Editing an antibody Fv against a PDZ domain-containing protein

The target is a PDZ domain-containing protein from Alphaproteobacteria: MAPPGGAPAPVSAAAPAAAAPTGPVVDPKRLMAQASLRPRMDGLRIKGFTLAARGDGAALRAAGLQSGDVILAVNGAELNSLQGLSQLSGELSGSSAAEIRFERNGQVQTTTIRTGP

The starting Fv, numbered sequentially along each chain, is: VH: EVQLVESGGGLVQPGGSLRLSCAASGFTVSNYAMTWVRQAPGKGLEWIGYIDNDGGDTYYASWAKSRSTISRDTSKNTVYLQMGSLRAEDMAVYYCARYWPFDEYIIPAWGQGTTVTVSS VL: AIRMTQSPSSFSASTGDRVTITCQASESIRLYLSWYQQKPGKAPKLLIYYTSFLQSGVPSRFSGSGSGTDFTLTISSLQPEDFATYYCAQGYSDSSDPVVFGGGTKVEIK

Folding the sequences together gives this model.
């Protein structure tokens, strides 16, 4: 269960349905083309990927993301390896919505990216 | 399962042109940044350029910019390299390769290459 | 553009030797360095990404280290199948040449 507008809860407790995504539908190909991800390191471990916008960045802004955001997880799966980037790509292209947990200005936030109806 | 198969190599004349194809299977080419890399006989690897996912923006090494075109045909799941004004130094094995998602610097998947020979 | 210099260009070693290959960038590329292995007649194979992370399926005798401008690929105990040419590649610059390979290091079995 994830509270509305907050980080997903790690505890498996029954909860009301999460709030529907409120952002516009974003083309996943455009989103992926506009996002460059570089590892954020904690010692020798990858702890998320820092986002840099490419092109005009419109798809990223529509998804509620911006350069400097550190992407931490997609649909609850932690991004701690290069394989995590493949999972992020698969979730964005393979489903109508994906929940992204990210860090901005030291604060963990969540957005849901709509990629289809 | 991911496979990249280059074709279109062969003998060309100086001043001529080449058009290479890279047929992909196991993934959709428009979802990934795709690149061409070449290797002259006995020499190292030389990056040529890439084509981005989505709208297909292209980017080229400075030496290749004026005479190279990378394109794709999504209906055939195929990427192309066209290069004109060929010279002896363009004799090489030409590789098609796919970048890792979101990271256009790491190249995990390569084809076996197609050989271009330029007669001197 | 960032230049990548590998050393040595070639050398001979025996099975069981510890082998060290260096790669130097003309300016800092932080951790954004990859290593590729290429055997004769074959396409390059990704070994290491982000300086020190092993690609899936790569034997643990391979390791990478460094940062900034100076990087090292180490093979702790050379095996006969490790006879190959090794290339470093930078992935830091967002200039017109976002991927630049080093000149390669050929490892020959004595």
């Amino acid at each position: 269960m994830a509270p509305p507008g907050g980080a997903p809860a790690p505890v498996s407790a029954a909860a009301p349905a999460a709030a529907a995504p409120t952002g516009p539908v974003v083309d996943p190909k455009r989103l992926m083309a506009q996002a460059s991800l570089r590892p954020r390191m904690d010692g020798l471990r990858i702890k998320g990927f820092t986002l840099a916008a490419r092109g005009d960045g419109a798809a990223l802004r529509a998804a509620g993301l911006q350069s400097g955001d550190v992407i931490l997880a997609v649909n609850g799966a932690e991004l701690n390896s290069l394989q995590g980037l493949s999972q992020l790509s698969g979730e964005l292209s393979g489903s109508s919505a994906a929940e992204i947990r990210f860090e901005r200005n030291g604060q963990v936030q969540t957005t849901t990216i709509r990629t289809g109806p | 399962e991911v496979q990249l198969v280059e074709s279109g190599g062969g003998l060309v004349q100086p001043g001529g042109s080449l058009r290479l194809s890279c047929a992909a299977s196991g993934f959709t080419v428009s979802n990934y940044a795709m690149t061409w890399v070449r290797q002259a006989p006995g020499k190292g690897l030389e990056w040529i350029g890439y084509i981005d996912n989505d709208g297909g923006d292209t980017y080229y090494a400075s030496w290749a910019k004026s005479r190279s075109t990378i394109s794709r045909d999504t209906s055939k799941n195929t990427v192309y390299l066209q290069m004109g004004s060929l010279r002896a130094e363009d004799m090489a094995v030409y590789y098609c390769a796919r970048y890792w998602p979101f990271d256009e610097y790491i190249i995990p998947a390569w084809g076996q290459g197609t050989t271009v020979t330029v007669s001197s | 553009a960032i230049r990548m210099t590998q050393s040595p260009s070639s050398f001979s070693a025996s099975t069981g030797d510890r082998v060290t290959i260096t790669c130097q960038a003309s300016e800092s590329i932080r951790l954004y360095l990859s290593w590729y292995q290429q055997k004769p007649g074959k396409a390059p194979k990704l070994l290491i990404y982000y300086t020190s992370f092993l690609q899936s399926g790569v034997p643990s005798r391979f390791s990478g280290s460094g940062s900034g401008t100076d990087f090292t690929l180490t093979i702790s105990s050379l095996q006969p199948e490790d006879f190959a040419t090794y290339y470093c590649a930078q992935g830091y610059s967002d200039s017109s040449d976002p991927v630049v390979f080093g000149g390669g290091t050929k490892v020959e079995i004595k």

Every structure and binding outcome here is predicted, and none has been measured.

1. The first step changes heavy Trp100 to Phe and light Phe53 to Glu. The tryptophan, in CDR-H3, lies against target Leu82, Gln83, Leu85 and Ser86, hydrogen bonding to Ser86 and the Leu82 backbone; the phenylalanine, in CDR-L2, covers target Met41 and Ile46. With both edits in place, the binder is predicted to underperform the incumbent, here the starting design. Heavy Phe100 retains only Leu82 and Ser86, and light Glu53 only Ile46. Either the smaller ring or a charge on nonpolar surface could be responsible.

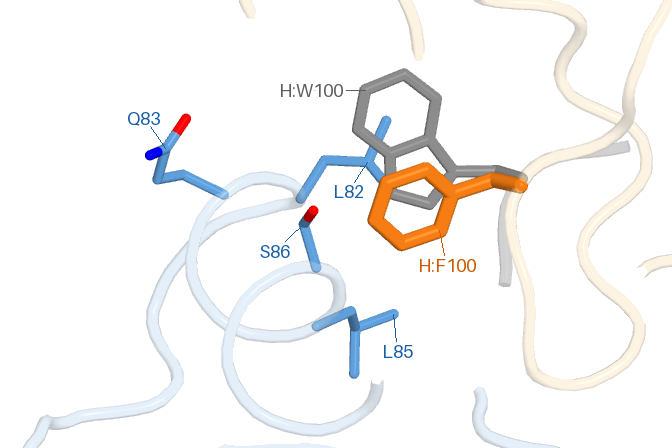
Heavy Trp100 to Phe, with the old side chain gray, the new one orange, and target Leu82, Gln83, Leu85 and Ser86 blue. Here and below, any dashes link polar atoms that lie close in one sampled model; some don't hold up in repeat predictions, and the text doesn't count them.

2. Heavy Tyr105, which rests on target Arg38 and hydrogen bonds to it, becomes Pro. The edit compromises predicted affinity. Proline makes no lasting contact, and heavy Phe102 loses its backbone hydrogen bond to target Leu37, suggesting that the constrained residue distorts CDR-H3.

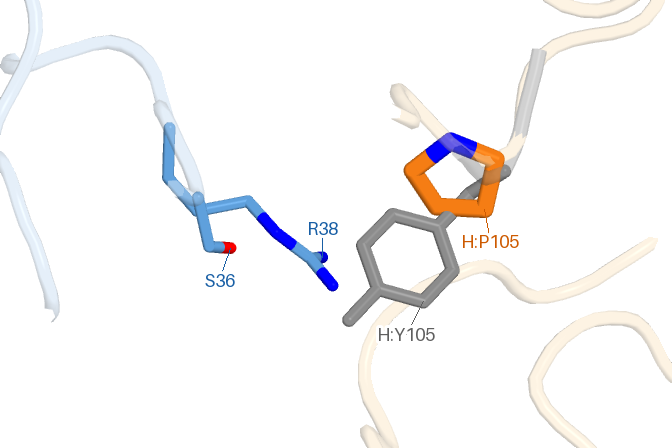
Heavy Tyr105 to Pro, with target Ser36 and Arg38.

3. This step changes heavy Phe102 to His, light Tyr32 to His and light Tyr50 to Ser. Phe102 occupies a pocket of target Met32, Ala35, Leu37, Leu85, Leu88 and Ser89. Tyr32 touches target Arg38 and Pro39, and Tyr50 covers target Pro39, Ile46, Phe49 and Leu82. Introducing these edits sharply lowers predicted affinity. No reliable binding arrangement emerges, plausibly because smaller, more polar residues suit these largely hydrophobic sites poorly.

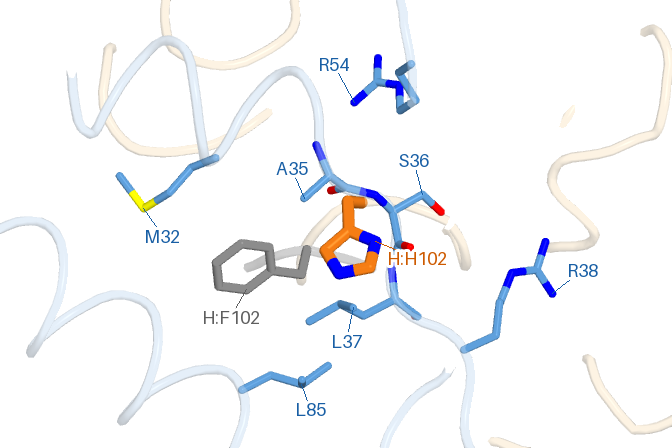
Heavy Phe102 to His, overlaid on the earlier pose, with target residues including Met32, Ala35, Leu37 and Leu85.

4. Heavy Asp52, in CDR-H2 and only grazing target Ala33 and Arg54, becomes Arg, while light Leu31, against target Met41, becomes Ile. The variant's predicted binding outperforms the incumbent's, and both edits are carried forward. Heavy Arg52 hydrogen bonds to the Ala33 backbone and lies against Arg54 despite their like charges; light Ile31 keeps Met41. Arginine's reach may explain the gain, though neither edit is tested alone.

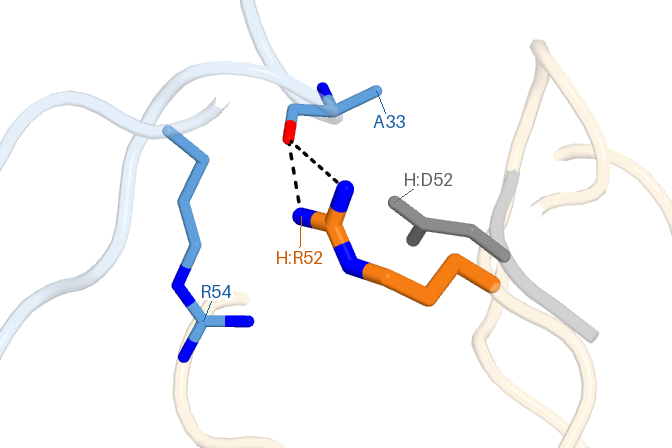
Heavy Asp52 to Arg, with target Ala33 and Arg54.

5. The edits are heavy Ser30 to Asp, heavy Phe102 to Ile and light Gly91 to Thr. Ser30 hydrogen bonds to target Lys29, Phe102 fills the pocket, and the Gly91 backbone bonds to target Arg38. The result is a large loss of predicted affinity. Heavy Asp30 forms a salt bridge with Lys29 and light Thr91 keeps the backbone bond, but heavy Ile102 misses target Ala35, Leu88 and Ser89. An underfilled pocket is a likely contributor.

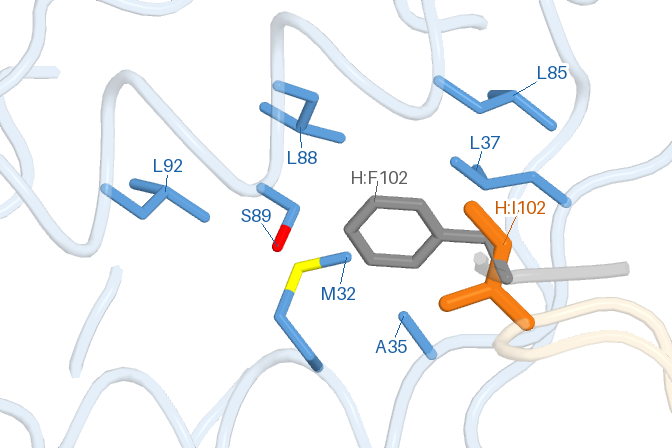
Heavy Phe102 to Ile, with target residues including Met32, Leu37, Leu85 and Leu88.

6. Heavy Asp103, at the margin of target Leu37, Arg38 and Leu85, becomes Phe, and light Tyr49, a framework residue against target Leu82, becomes Met. Against the incumbent, the pair is predicted to leave a much poorer binder, and is dropped. Met49 keeps Leu82 and Phe103 reaches target Leu37, Phe49 and Leu85, but the pose shifts, breaking hydrogen bonds to target Lys29 and Leu82. The added ring may fit only by displacing the Fv.

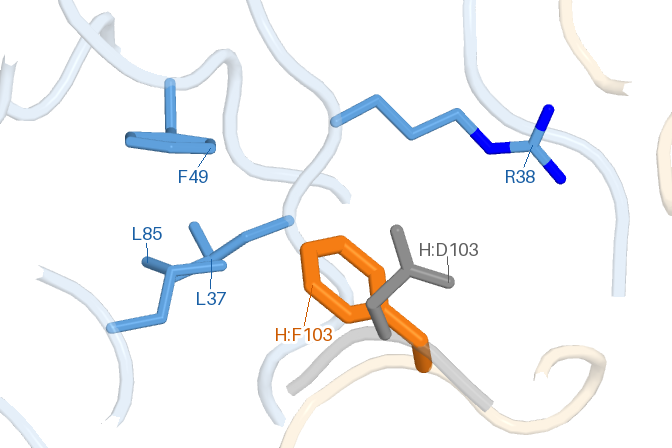
Heavy Asp103 to Phe, with target Leu37, Arg38, Phe49 and Leu85.

7. This step changes heavy Asn53 to Val, heavy Asp54 to Tyr and light Phe53 to Leu. Asn53 touches target Ala33, Asp54 meets target Lys29 and Ala33 near the like-charged target Asp27, and Phe53 covers target Met41 and Ile46. With these in place, the binder is predicted to outperform the incumbent and replaces it. Heavy Val53 keeps Ala33, heavy Tyr54 keeps Lys29, and light Leu53 keeps Ile46. Relief of repulsion from Asp27 may contribute.

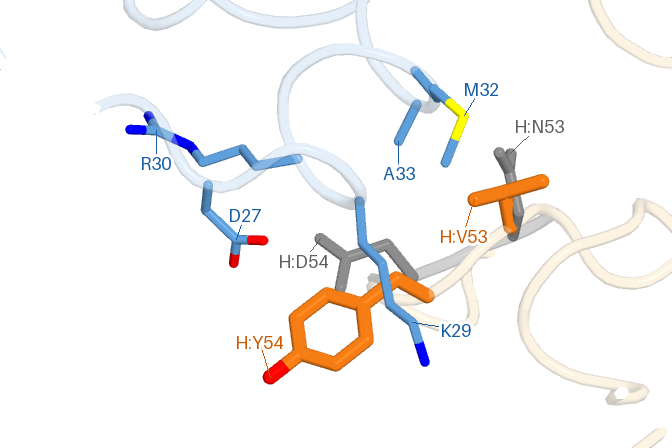
Heavy Asp54 to Tyr and Asn53 to Val, with target Asp27, Lys29, Arg30 and Ala33.

8. Heavy Val53, against target Ala33, returns to Asn. The edit compromises predicted affinity, so valine stays. Asparagine still touches Ala33, but a nonpolar side chain probably suits that methyl group better. This single reversal shows that valine has value of its own.

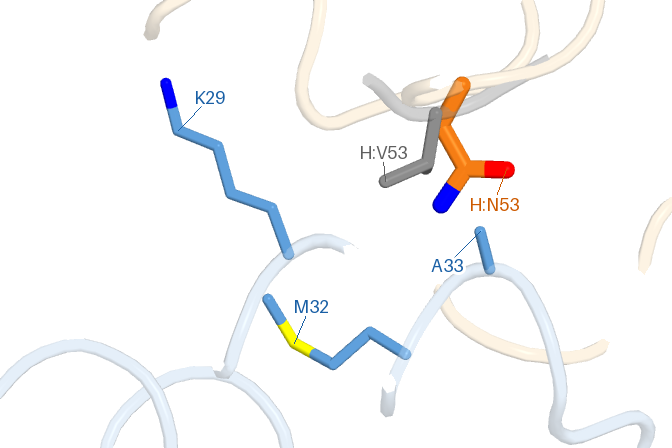
Heavy Val53 to Asn, with target Lys29, Met32 and Ala33.

9. Light Tyr50, on target Pro39, Ile46 and Leu82, and light Ser52, just brushing target Leu44, both become Leu. Introducing them greatly lowers predicted affinity. Light Leu52 gains Leu44, but light Leu50 holds only Pro39, and heavy Trp100 loses its hydrogen bonds. A peripheral contact seemingly cannot replace tyrosine's broad coverage.

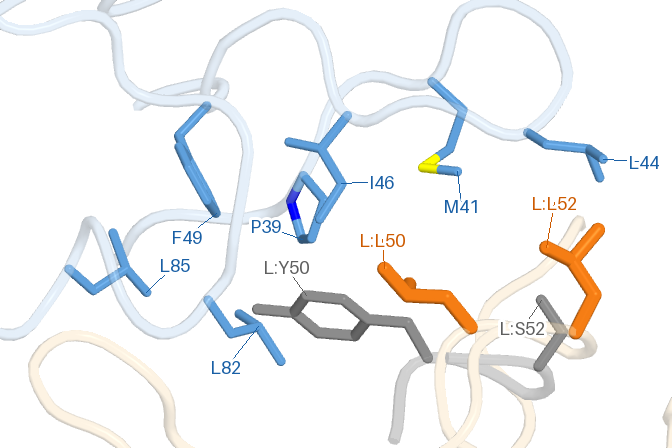
Light Tyr50 to Leu and Ser52 to Leu, with target residues including Pro39, Leu44, Ile46 and Leu82.

10. The edits are heavy Tyr59 to Thr, light Tyr50 to Arg and light Asp94 to Ile. Tyr59 skims target Arg54, Tyr50 covers the patch around target Ile46, and Asp94 has no stable contact. The variant's predicted binding falls far below the incumbent's. Its placement is too uncertain to assign contacts, though a charge on that hydrophobic patch is a plausible cause.

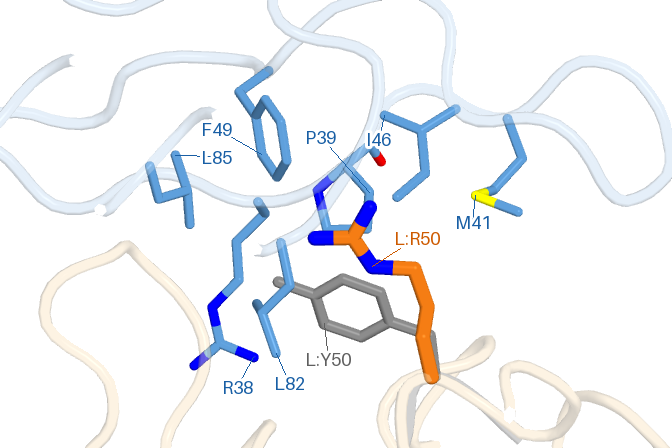
Light Tyr50 to Arg, overlaid on the earlier pose, with target residues including Pro39, Ile46, Phe49 and Leu82.

11. Heavy Pro108, a CDR-H3 residue without steady target contact, becomes Tyr. The result is a gain in predicted affinity, and the edit is kept. Tyrosine also stays clear of the target, so direct contact cannot explain this. The loop may settle differently: heavy Asp103 gains a salt bridge with target Arg38 and heavy Pro101 reaches target Leu85, while heavy Trp100 gives up its hydrogen bonds.

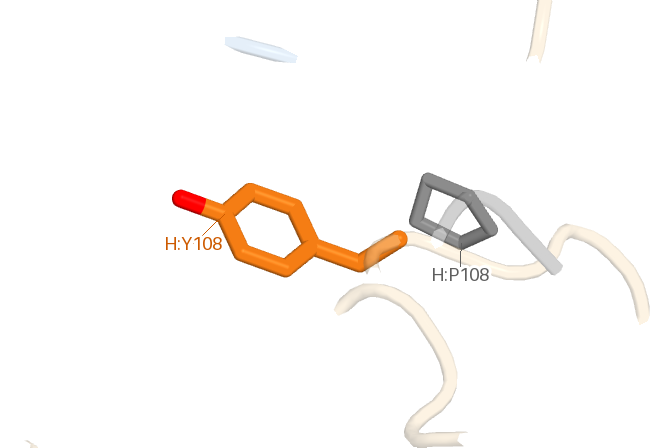
Heavy Pro108 to Tyr, with no target residue near enough to draw.

12. This step changes heavy Asn31 to Asp, Arg52 to Asp and Phe102 to Thr. Asn31 touches target Lys29, Arg52 engages target Ala33 and Arg54, and Phe102 fills the pocket. Against the incumbent, these edits are predicted to leave a far poorer binder. No dependable pose is found. Threonine is probably too small and polar for the pocket, although its effect is not isolated.

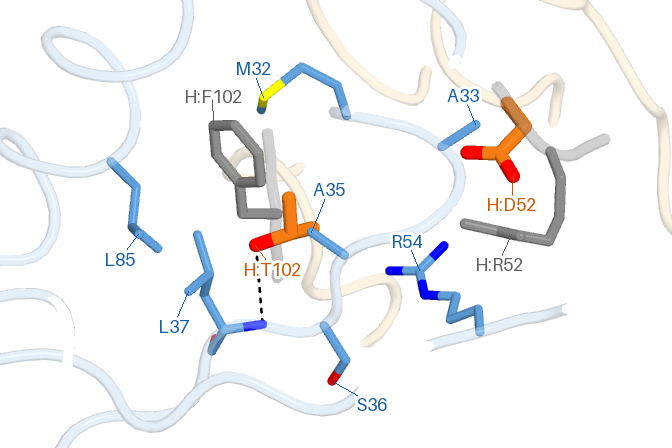
Heavy Phe102 to Thr and Arg52 to Asp, with target residues including Met32, Ala33, Leu37 and Arg54.

13. Light Leu53, against target Ile46, becomes Val. With this edit in place, the binder is predicted to underperform the incumbent by a wide margin. Valine only skims target Leu44 and Ile46, and the salt bridge from heavy Asp103 to target Arg38 disappears. The shorter side chain apparently lacks the reach to seat this edge of the interface.

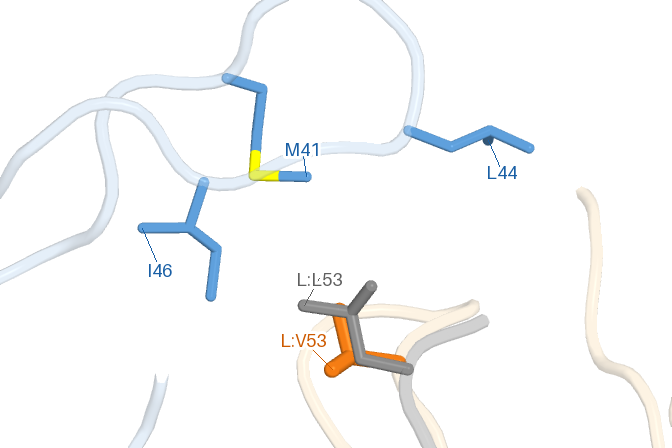
Light Leu53 to Val, with target Met41, Leu44 and Ile46.

14. The edits are heavy Tyr32 to His, heavy Trp100 to Ile and light Tyr49 to His. Tyr32 grazes target Ser89, Trp100 touches target Leu82 and Gln83, and Tyr49 lies on Leu82 and bonds to its backbone. Together they compromise predicted affinity. Heavy His32 has no lasting contact, while heavy Ile100 and light His49 keep Leu82 but lose Gln83 and the hydrogen bond respectively. A looser hold on this helix may be the cause.

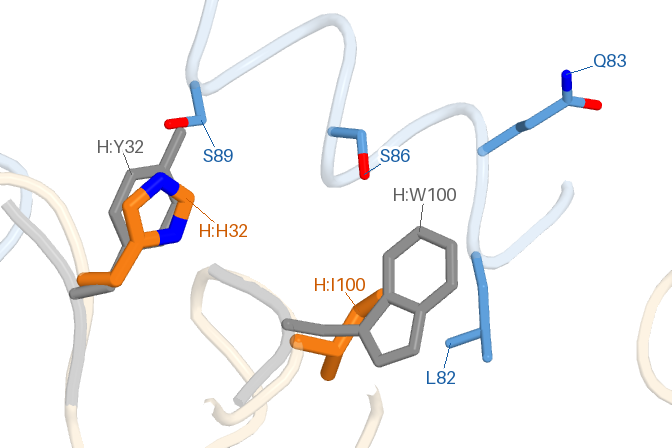
Heavy Trp100 to Ile and Tyr32 to His, with target Leu82, Gln83, Ser86 and Ser89.

15. This step changes heavy Arg52 to Asp, heavy Trp100 to Phe and light Ile31 to Gln. The old residues touch target Ala33 and Arg54, Leu82 and Gln83, and Met41 respectively. Introducing the edits lowers predicted affinity. Heavy Asp52 forms a salt bridge with Arg54, but heavy Glu104 loses its own. Heavy Phe100 misses Gln83 and light Gln31 leaves Met41, so the exchanged bridge probably cannot offset the lost packing.

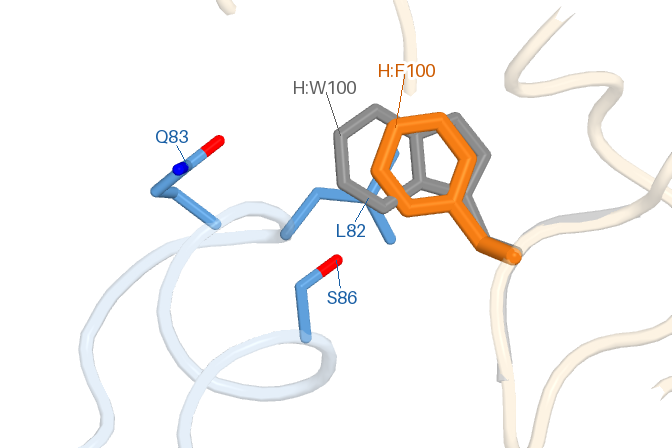
Heavy Trp100 to Phe, with target Leu82, Gln83 and Ser86.

The best design is the incumbent from step 11, confidently modelled and predicted to bind far better than the start. It carries heavy Arg52, Val53, Tyr54 and Tyr108, and light Ile31 and Leu53: VH: EVQLVESGGGLVQPGGSLRLSCAASGFTVSNYAMTWVRQAPGKGLEWIGYIRVYGGDTYYASWAKSRSTISRDTSKNTVYLQMGSLRAEDMAVYYCARYWPFDEYIIYAWGQGTTVTVSS VL: AIRMTQSPSSFSASTGDRVTITCQASESIRIYLSWYQQKPGKAPKLLIYYTSLLQSGVPSRFSGSGSGTDFTLTISSLQPEDFATYYCAQGYSDSSDPVVFGGGTKVEIK

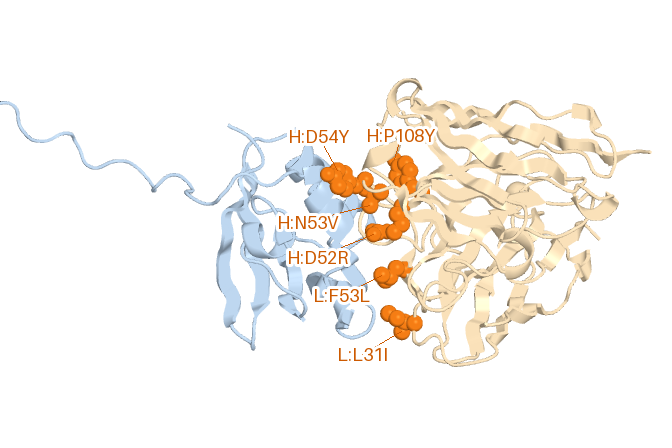
The final complex, with the target pale blue, the binder pale orange and the side chains that differ from the start as orange spheres.

The predictions favor an interface built on aromatic residues: heavy Phe102 in the target pocket lined by Met32, Leu37, Leu85 and Leu88, light Tyr50 across target Pro39, Ile46, Phe49 and Leu82, and heavy Trp100 and light Tyr49 around Leu82. Every variant replacing one of these fares worse, though always alongside other edits. Single edits support leucine over valine at light 53, valine over asparagine at heavy 53, and tyrosine over proline at heavy 105 and 108.

Among polar contacts, the favored design pairs heavy Asp103 and Glu104 with target Arg38 and Arg54, and uses heavy Arg52 to reach the target Ala33 backbone. The predictions argue against smaller or charged residues on the hydrophobic patches, and against an acid beside target Asp27. A new salt bridge or peripheral contact does not appear to repay a loss of central packing.